Single replacements in an antibody Fv modelled against a DUF4160 domain-containing protein

The target is a bacterial DUF4160 domain-containing protein: MPEVLRKQGFTFYFFSDEHLPIHIHVRKGDGEARFEFTNDGKVELKRSVNMKVSELKTAQILAEAYQDEIIDEWVKYFNK

The starting antibody Fv, numbered sequentially along each chain: VH: QVQLVQSGAEVRKPGASVTVSCKTSGYVSRVLKAVWVRQAPGQGLEWMGVINLNNGRTYFAQKFKGRVTLTRDTSTSTVFMELSSLRSDDTAIYYCARRFVNVDDDAPLTDRVFWGQGTLVTVSS VL: DIVMTQSPLSLPVTPGEAASISCRSSQSLLLSSIIIYFDWYLQKPGQSPQLLIYLVDDRATGVPHRFSGSGSGTEFTLKISRVEAEDVGVYYCMQSSGGLTFGQGTKVEIK

The predicted pose of the binder on its target:
Amino acid sequence: MPEVLRKQGFTFYFFSDEHLPIHIHVRKGDGEARFEFTNDGKVELKRSVNMKVSELKTAQILAEAYQDEIIDEWVKYFNK
Amino acid sequence: QVQLVQSGAEVRKPGASVTVSCKTSGYVSRVLKAVWVRQAPGQGLEWMGVINLNNGRTYFAQKFKGRVTLTRDTSTSTVFMELSSLRSDDTAIYYCARRFVNVDDDAPLTDRVFWGQGTLVTVSS
Amino acid sequence: DIVMTQSPLSLPVTPGEAASISCRSSQSLLLSSIIIYFDWYLQKPGQSPQLLIYLVDDRATGVPHRFSGSGSGTEFTLKISRVEAEDVGVYYCMQSSGGLTFGQGTKVEIK
């Protein structure tokens, strides 16, 4: 599972066999979340487990801030 | 700290075009996009469009599609808004706003929006 | 477009009083049950707008704790627990879930 970035105690990573739409998995402690990137440049929370609302908001902001890097890494890793 | 400085007031006749510039100075950790908003006299805020500062992609409010062009010059940290086919009801103060996020690891995450001082565009015959 | 409707449009207030501003969206702003792209801005007289509250209830850096936001779905509220003279201006709600739209503004002024 390639790690894409680490910020503010969050780890952003891909699973090894991902599919479209482009998305990112986020971990902090026991918490997990998944965000999708829409064609109009928005970041949408699709799933969360054991993550506080404040943590989800921070993860959202970080995913938005690094959206272009995450998308570039997705394309490089999955060629799609 | 971060300042957005817009170009000066403009007067135009109906049918002309106008370009407003917006230059950013000061330290930024990460800058995401620039948004253009206008405010007609005595009216509220109206979104016009947005430009992604990394890849140049633009999105426009439906009302302004076909009349608004957004561009950037990354070497001068400047964004430009051009409005064409001006009408008298385009008289307004035009604002740029810029979102940035401070992602420094030793500091609290900050999510800030800074606004330029506004540019009055007057369209009159 | 998602229409944002503010109430009241004019809010005269005595300093020290609480104030409350409502904003209703024409469609639910829920993309998920937790994340809602809804903000409040203040435009003081003669100034550019400034961000007060983002993501429904998070205060922007430097915003006093007397400002608080709440809401979900289609109904959102800004509260000012004790209005000060510096709080006068026009308050706008804004959504960025579908396009980007502002409410009409609420003018808060000292009566």
């Amino acid at each position: 599972m390639p790690e894409v970035l680490r910020k503010q105690g969050f780890t952003f990573y891909f699973f090894s066999d991902e599919h479209l739409p482009i998305h990112i998995h986020v971990r902090k402690g026991d918490g997990e979340a998944r965000f999708e990137f829409t064609n109009d440049g928005k970041v949408e929370l699709k799933r969360s487990v054991n993550m506080k609302v404040s943590e989800l908001k921070t993860a959202q902001i970080l995913a938005e801030a690094y959206q272009d890097e995450i998308i570039d890494e997705w394309v490089k890793y999955f060629n799609k | 700290q971060v300042q957005l400085v817009q170009s000066g007031a403009e007067v135009r006749k109906p049918g002309a075009s106008v370009t407003v510039s917006c230059k950013t100075s000061g330290y930024v950790s990460r800058v995401l996009k620039a948004v253009w908003v206008r405010q007609a006299p005595g009216q509220g805020l109206e979104w016009m469009g947005v430009i992604n500062l990394n890849n140049g992609r633009t999105y426009f409010a439906q009302k302004f599609k076909g009349r608004v062009t957004l561009t950037r010059d990354t070497s001068t940290s400047t964004v430009f808004m051009e409005l064409s086919s001006l009408r008298s009801d385009d008289t307004a103060i035009y604002y740029c706003a810029r979102r940035f996020v401070n992602v420094d690891d030793d500091a609290p995450l900050t999510d800030r929006v800074f606004w330029g001082q506004g540019t009055l565009v007057t369209v009159s015959s | 477009d998602i229409v944002m409707t503010q109430s009241p449009l004019s809010l005269p207030v005595t300093p020290g009083e609480a104030a409350s501003i409502s904003c209703r969206s024409s469609q639910s702003l829920l993309l998920s049950s937790i994340i809602i792209y809804f903000d409040w801005y203040l435009q003081k007289p003669g100034q550019s707008p400034q961000l007060l509250i983002y993501l429904v209830d998070d205060r922007a850096t430097g915003v006093p704790h007397r400002f608080s936001g709440s809401g979900s779905g289609t109904e959102f509220t800004l509260k000012i627990s004790r209005v000060e003279a510096e709080d006068v201006g026009v308050y706008y709600c804004m959504q960025s879930s579908g396009g980007l739209t502002f409410g009409q503004g609420t003018k808060v002024e000292i009566k």

All structures and outcomes here are computed predictions, with no experimental check.

Step 1 replaces R with D at heavy-chain position 30, and the predicted verdict is destabilizing for binding. In CDR-H1, R30 rests against target A65 and Y66, hydrogen-bonds to the A65 backbone and forms a salt bridge with E69. The variant cannot be placed reliably, so its contacts are unknown, but a short acidic side chain would likely repel E69.

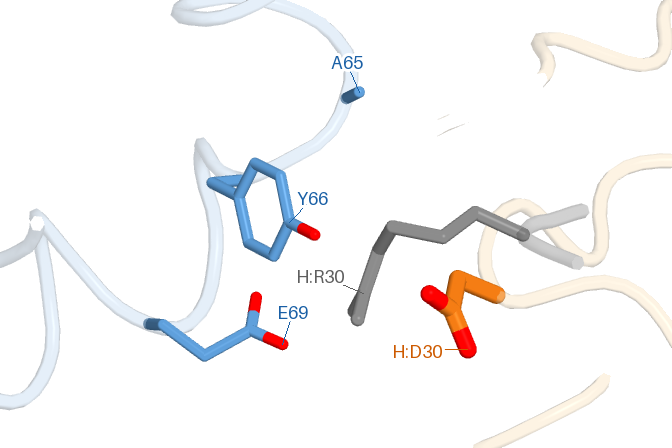
Heavy-chain R to D at position 30, laid onto the earlier design's pose near target A65, Y66 and E69, with the old side chain gray, the new one orange and the target's residues blue. Only one of the repeated predictions is pictured each time, with dashes for its possible hydrogen bonds; some don't hold up in repeat predictions, and the text doesn't count them.

Step 2 tries R to N at heavy-chain position 30, and the starting design is predicted to be the better binder of the two. N30 only grazes target Y66, giving up the links to A65 and E69. Avoiding a negative charge seems insufficient, since asparagine lacks arginine's reach and positive charge.

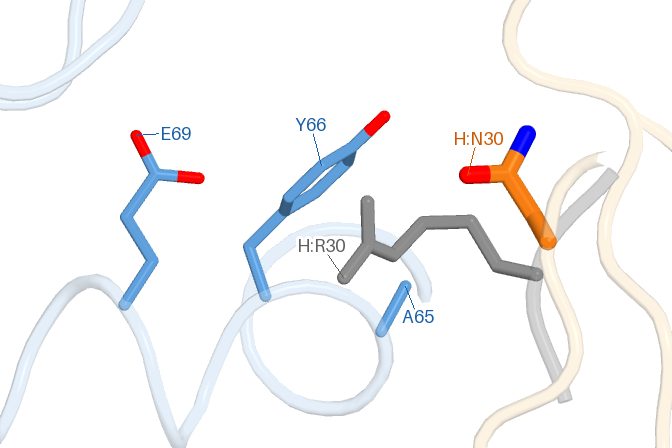
Heavy-chain R to N at position 30, with target A65, Y66 and E69.

In step 3, with S to A at light-chain position 32, the binder is expected to bind about as tightly. This CDR-L1 serine only brushes target L45, and alanine lightly touches E44, L45 and K46. The hydroxyl appears dispensable, and the starting design stays.

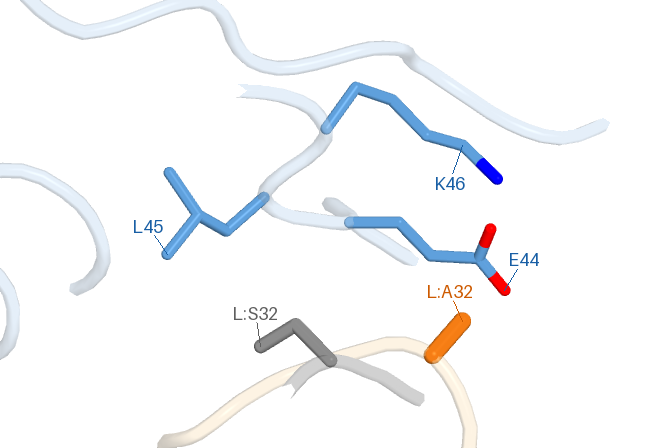
Light-chain S to A at position 32, with target E44, L45 and K46.

Step 4 makes I to L at light-chain position 35, which the model says strengthens the interface. I35, in CDR-L1, lies against target L45, L56 and Q60, while leucine contacts L45, K57 and Q60. Light-chain S32 gains hydrogen bonds to target E44 and the K46 backbone, and heavy-chain N52 gains one to target D68, though light-chain I34 leaves target L56. Moving the side chain's branch point may help the loop settle between strand and helix. This variant becomes the best design so far.

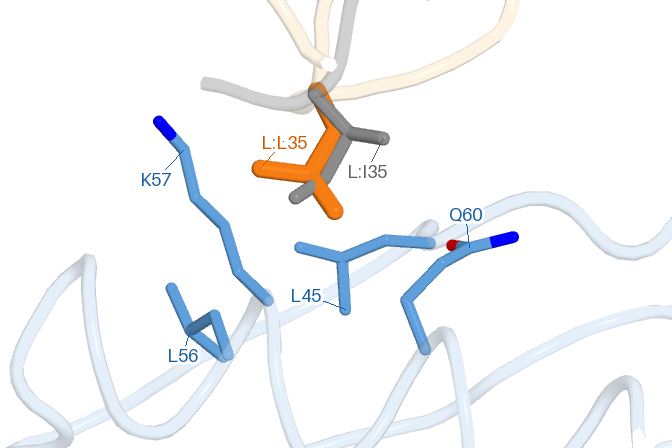
Light-chain I to L at position 35, with target L45, L56, K57 and Q60.

Step 5, L to Y at light-chain position 35, greatly weakens predicted binding. Leucine nestles among target L45, K57 and Q60, whereas the tyrosine variant yields no dependable placement. A rigid ring with a polar tip is probably too large for a space that accepts isoleucine and leucine.

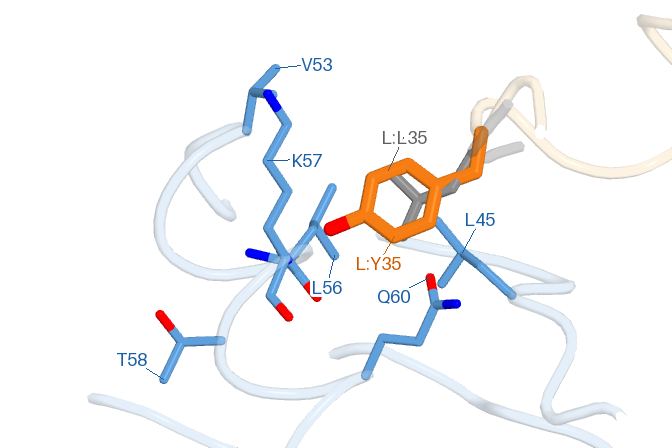
Light-chain L to Y at position 35, with target residues including L45, L56, K57 and Q60.

After step 6, R to H at heavy-chain position 30, the modelled interface is plausibly less stable. Histidine keeps contact with target Y66 but misses A65, and a hydrogen bond replaces the salt bridge to E69. Light-chain S32 and Y37 also lose bonds to target E44 and V43. Shorter and mostly uncharged, histidine seems to do only part of arginine's job.

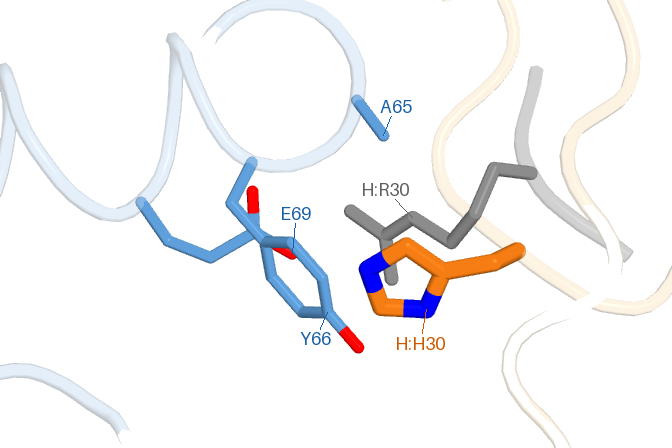
Heavy-chain R to H at position 30, with target A65, Y66 and E69.

Step 7 changes S to T at light-chain position 32, and the predicted verdict is neutral for binding. Threonine keeps the backbone hydrogen bond to target K46 but drops serine's bond to E44. As with alanine, the choice among small side chains appears to matter little, and serine stays.

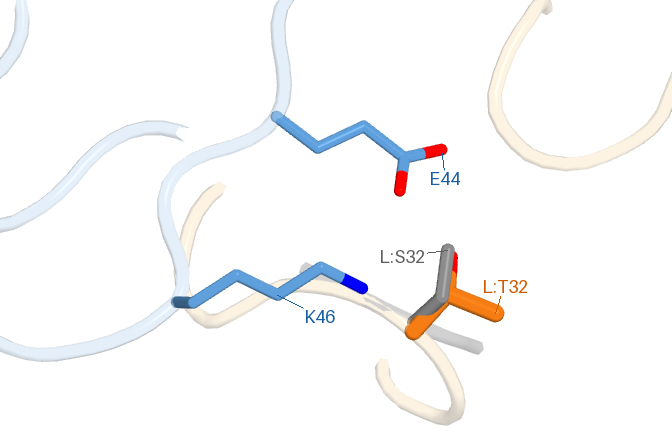
Light-chain S to T at position 32, with target E44 and K46.

Step 8 makes Y to N at light-chain position 37, and the variant is predicted to bind far better than the best design so far. Y37, in CDR-L1, hydrogen-bonds to target Q60 and the backbone of V43 and L45, and leans on E44 and Q60. Asparagine keeps only the bond to Q60. Light-chain L35 now reaches target L56, while light-chain S32 loses its bond to target E44. These contacts alone do not explain so large a gain, though removing the ring may let the loop sit closer. The replacement is carried forward with L35.

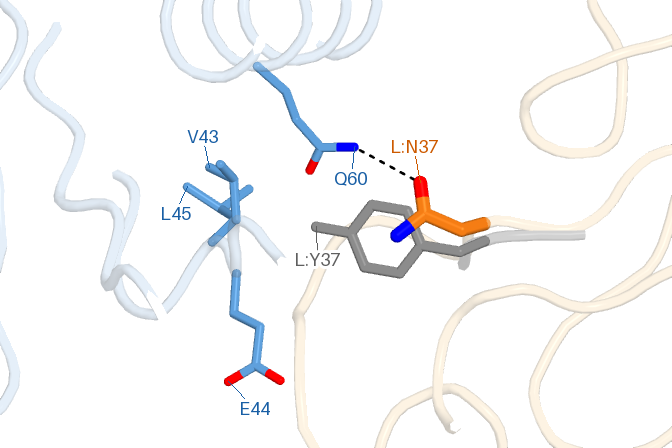
Light-chain Y to N at position 37, with target V43, E44, L45 and Q60.

In step 9, with N to R at heavy-chain position 52, the binder is expected to bind less tightly. In the best design so far, this CDR-H2 asparagine only skims target D68. Arginine forms a salt bridge there and a hydrogen bond to Q67, so the contacts do not account for the decline. Burying and ordering a long charged side chain may cost more than its bonds return.

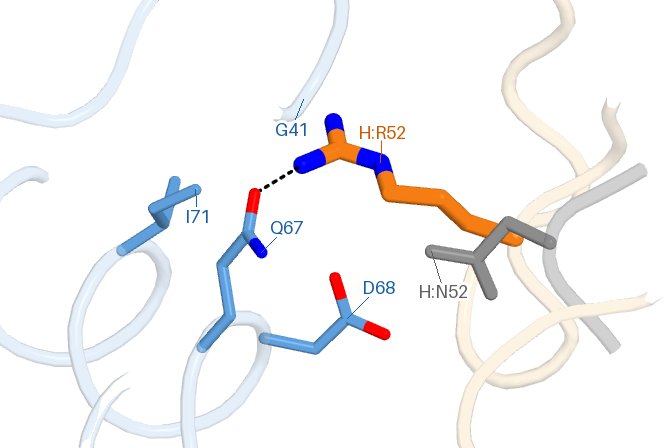
Heavy-chain N to R at position 52, with target G41, Q67, D68 and I71.

Step 10 tries L to T at light-chain position 55, which the model says weakens the interface sharply. Both residues at this CDR-L2 position lie against target K57 and hydrogen-bond to it through their backbone, leaving the drop unexplained. Threonine, smaller and branched near the backbone, might cover the lysine's hydrocarbon stem less well or alter the loop.

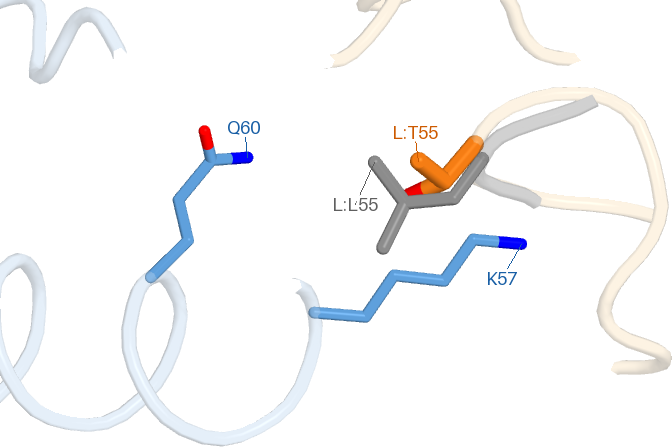
Light-chain L to T at position 55, with target K57 and Q60.

Step 11, V to T at heavy-chain position 103, leaves predicted binding essentially as it is. V103, in CDR-H3, rests on target Y66. The similarly shaped threonine keeps that contact, reaches L62, and hydrogen-bonds to Y66 and, through its backbone, to Q8. The new bonds may merely repay the cost of taking a hydroxyl out of water. Valine stays.

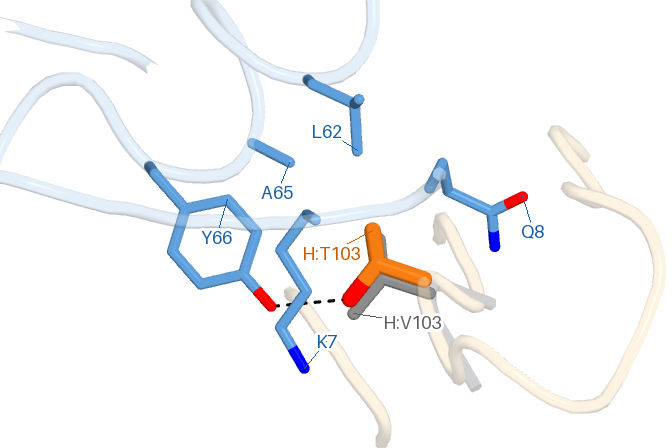
Heavy-chain V to T at position 103, with target residues including Q8, L62 and Y66.

After step 12, N to S at heavy-chain position 55, the modelled interface is plausibly less stable. N55, in CDR-H2, hardly meets target D68, whereas serine presses against it and bonds through both backbone and side chain. Heavy-chain R57 gains salt bridges to target D68 and D72, but heavy-chain N54 and Y59 lose hydrogen bonds to target D68 and N39. The rearrangement may trade away a better fit, though the contacts do not settle this.

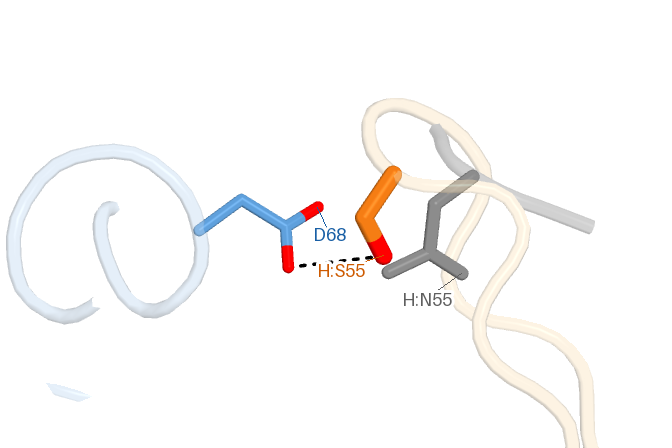
Heavy-chain N to S at position 55, with target D68.

Step 13 changes N to D at light-chain position 37, and the predicted verdict is destabilizing for binding. Aspartate keeps the hydrogen bond to target Q60 but brings a negative charge close to E64. Heavy-chain Y59 also stops resting on target N39, and light-chain G99 loses its backbone bond to target K42. Since asparagine and aspartate are nearly the same shape, repulsion is the likely cause.

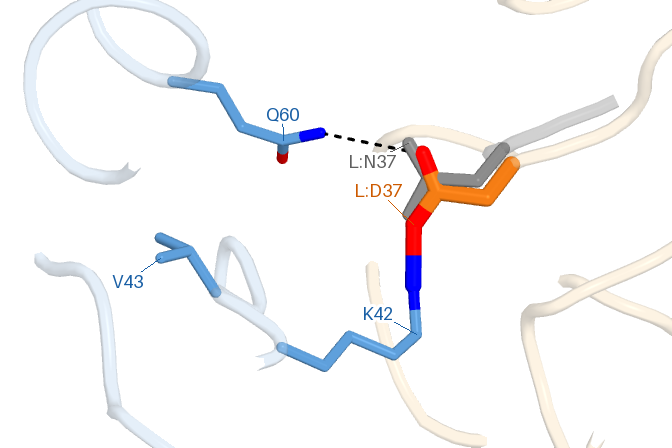
Light-chain N to D at position 37, with target K42, V43 and Q60.

Step 14 makes D to V at light-chain position 57, and of the two, the best design so far is the better predicted binder. D57, in CDR-L2, forms a salt bridge with target K57. Valine scarcely touches that lysine, and light-chain L55 loses its backbone bond to it. The acid probably both pairs with the charge and holds the lysine in place.

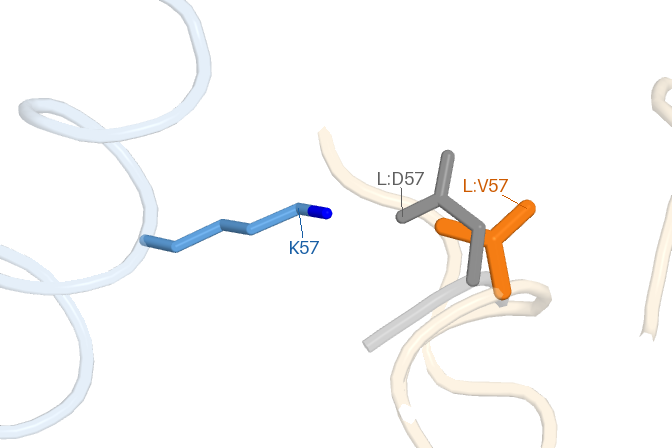
Light-chain D to V at position 57, with target K57.

In step 15, with D to Y at light-chain position 58, the binder is expected to bind less tightly. D58 also forms a salt bridge with target K57. Tyrosine instead lies along the lysine and hydrogen-bonds to the target S54 backbone. Light-chain Y54 and L55 gain contact with target I61, while light-chain S96 loses its bond to target K42. The added packing apparently does not make up for the lost charge pair.

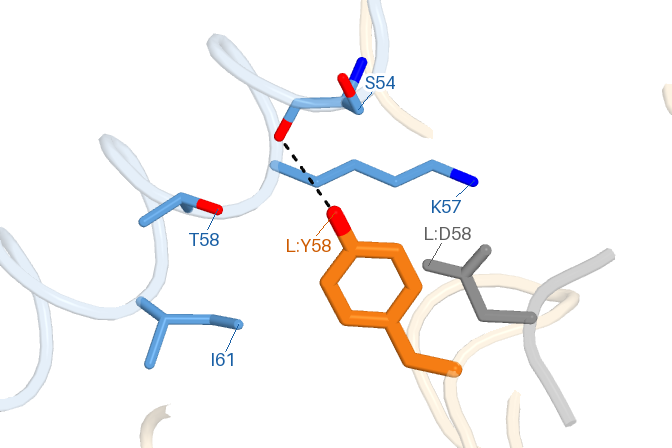
Light-chain D to Y at position 58, with target S54, K57, T58 and I61.

Step 16 tries S to F at light-chain position 97, which the model says weakens the interface greatly. S97, in CDR-L3, makes only glancing contact with target K42. Phenylalanine adds a backbone hydrogen bond to K42, and light-chain S32 regains its bond to target E44, neither of which explains the loss. The ring finds no packing partner on the target and may distort the loop.

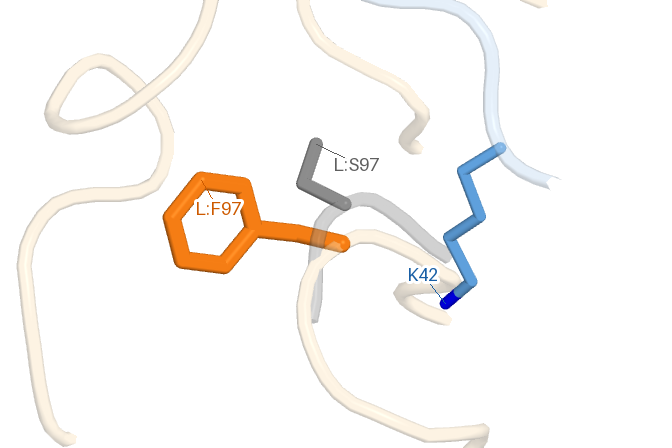
Light-chain S to F at position 97, with target K42.

The best design overall carries I to L at light-chain position 35 and Y to N at light-chain position 37. Its interface is modelled with confidence, and it is predicted to bind far better than the start.

Its sequence is: VH: QVQLVQSGAEVRKPGASVTVSCKTSGYVSRVLKAVWVRQAPGQGLEWMGVINLNNGRTYFAQKFKGRVTLTRDTSTSTVFMELSSLRSDDTAIYYCARRFVNVDDDAPLTDRVFWGQGTLVTVSS VL: DIVMTQSPLSLPVTPGEAASISCRSSQSLLLSSILINFDWYLQKPGQSPQLLIYLVDDRATGVPHRFSGSGSGTEFTLKISRVEAEDVGVYYCMQSSGGLTFGQGTKVEIK

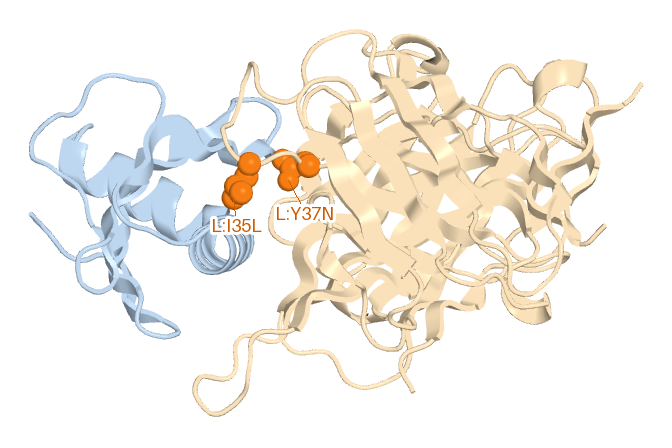
The whole final complex, with the target pale blue, the binder pale orange and the side chains that differ from the start as orange spheres.

Against this target, the predictions favor a binder that spans the helix carrying K57 through E69 and the neighbouring strand around L45. At light-chain position 35, they favor leucine reaching target L45, L56, K57 and Q60, with no room apparent for tyrosine. At light-chain position 37, they favor a small, neutral amide bonding to target Q60, avoiding both a bulky ring and an acid near target E64.

The favored charge pairs are heavy-chain R30 with target E69, and light-chain D57 and D58 with target K57, alongside leucine at light-chain position 55. Heavy-chain V101, L109 and D111 against target I61, and heavy-chain R99 paired with target E64, also line the modelled interface but are untested. Light-chain position 32 and heavy-chain position 103 tolerate the small substitutes tried. The predictions favor keeping asparagine at heavy-chain positions 52 and 55 and serine at light-chain position 97, where replacements add bonds yet lower predicted binding.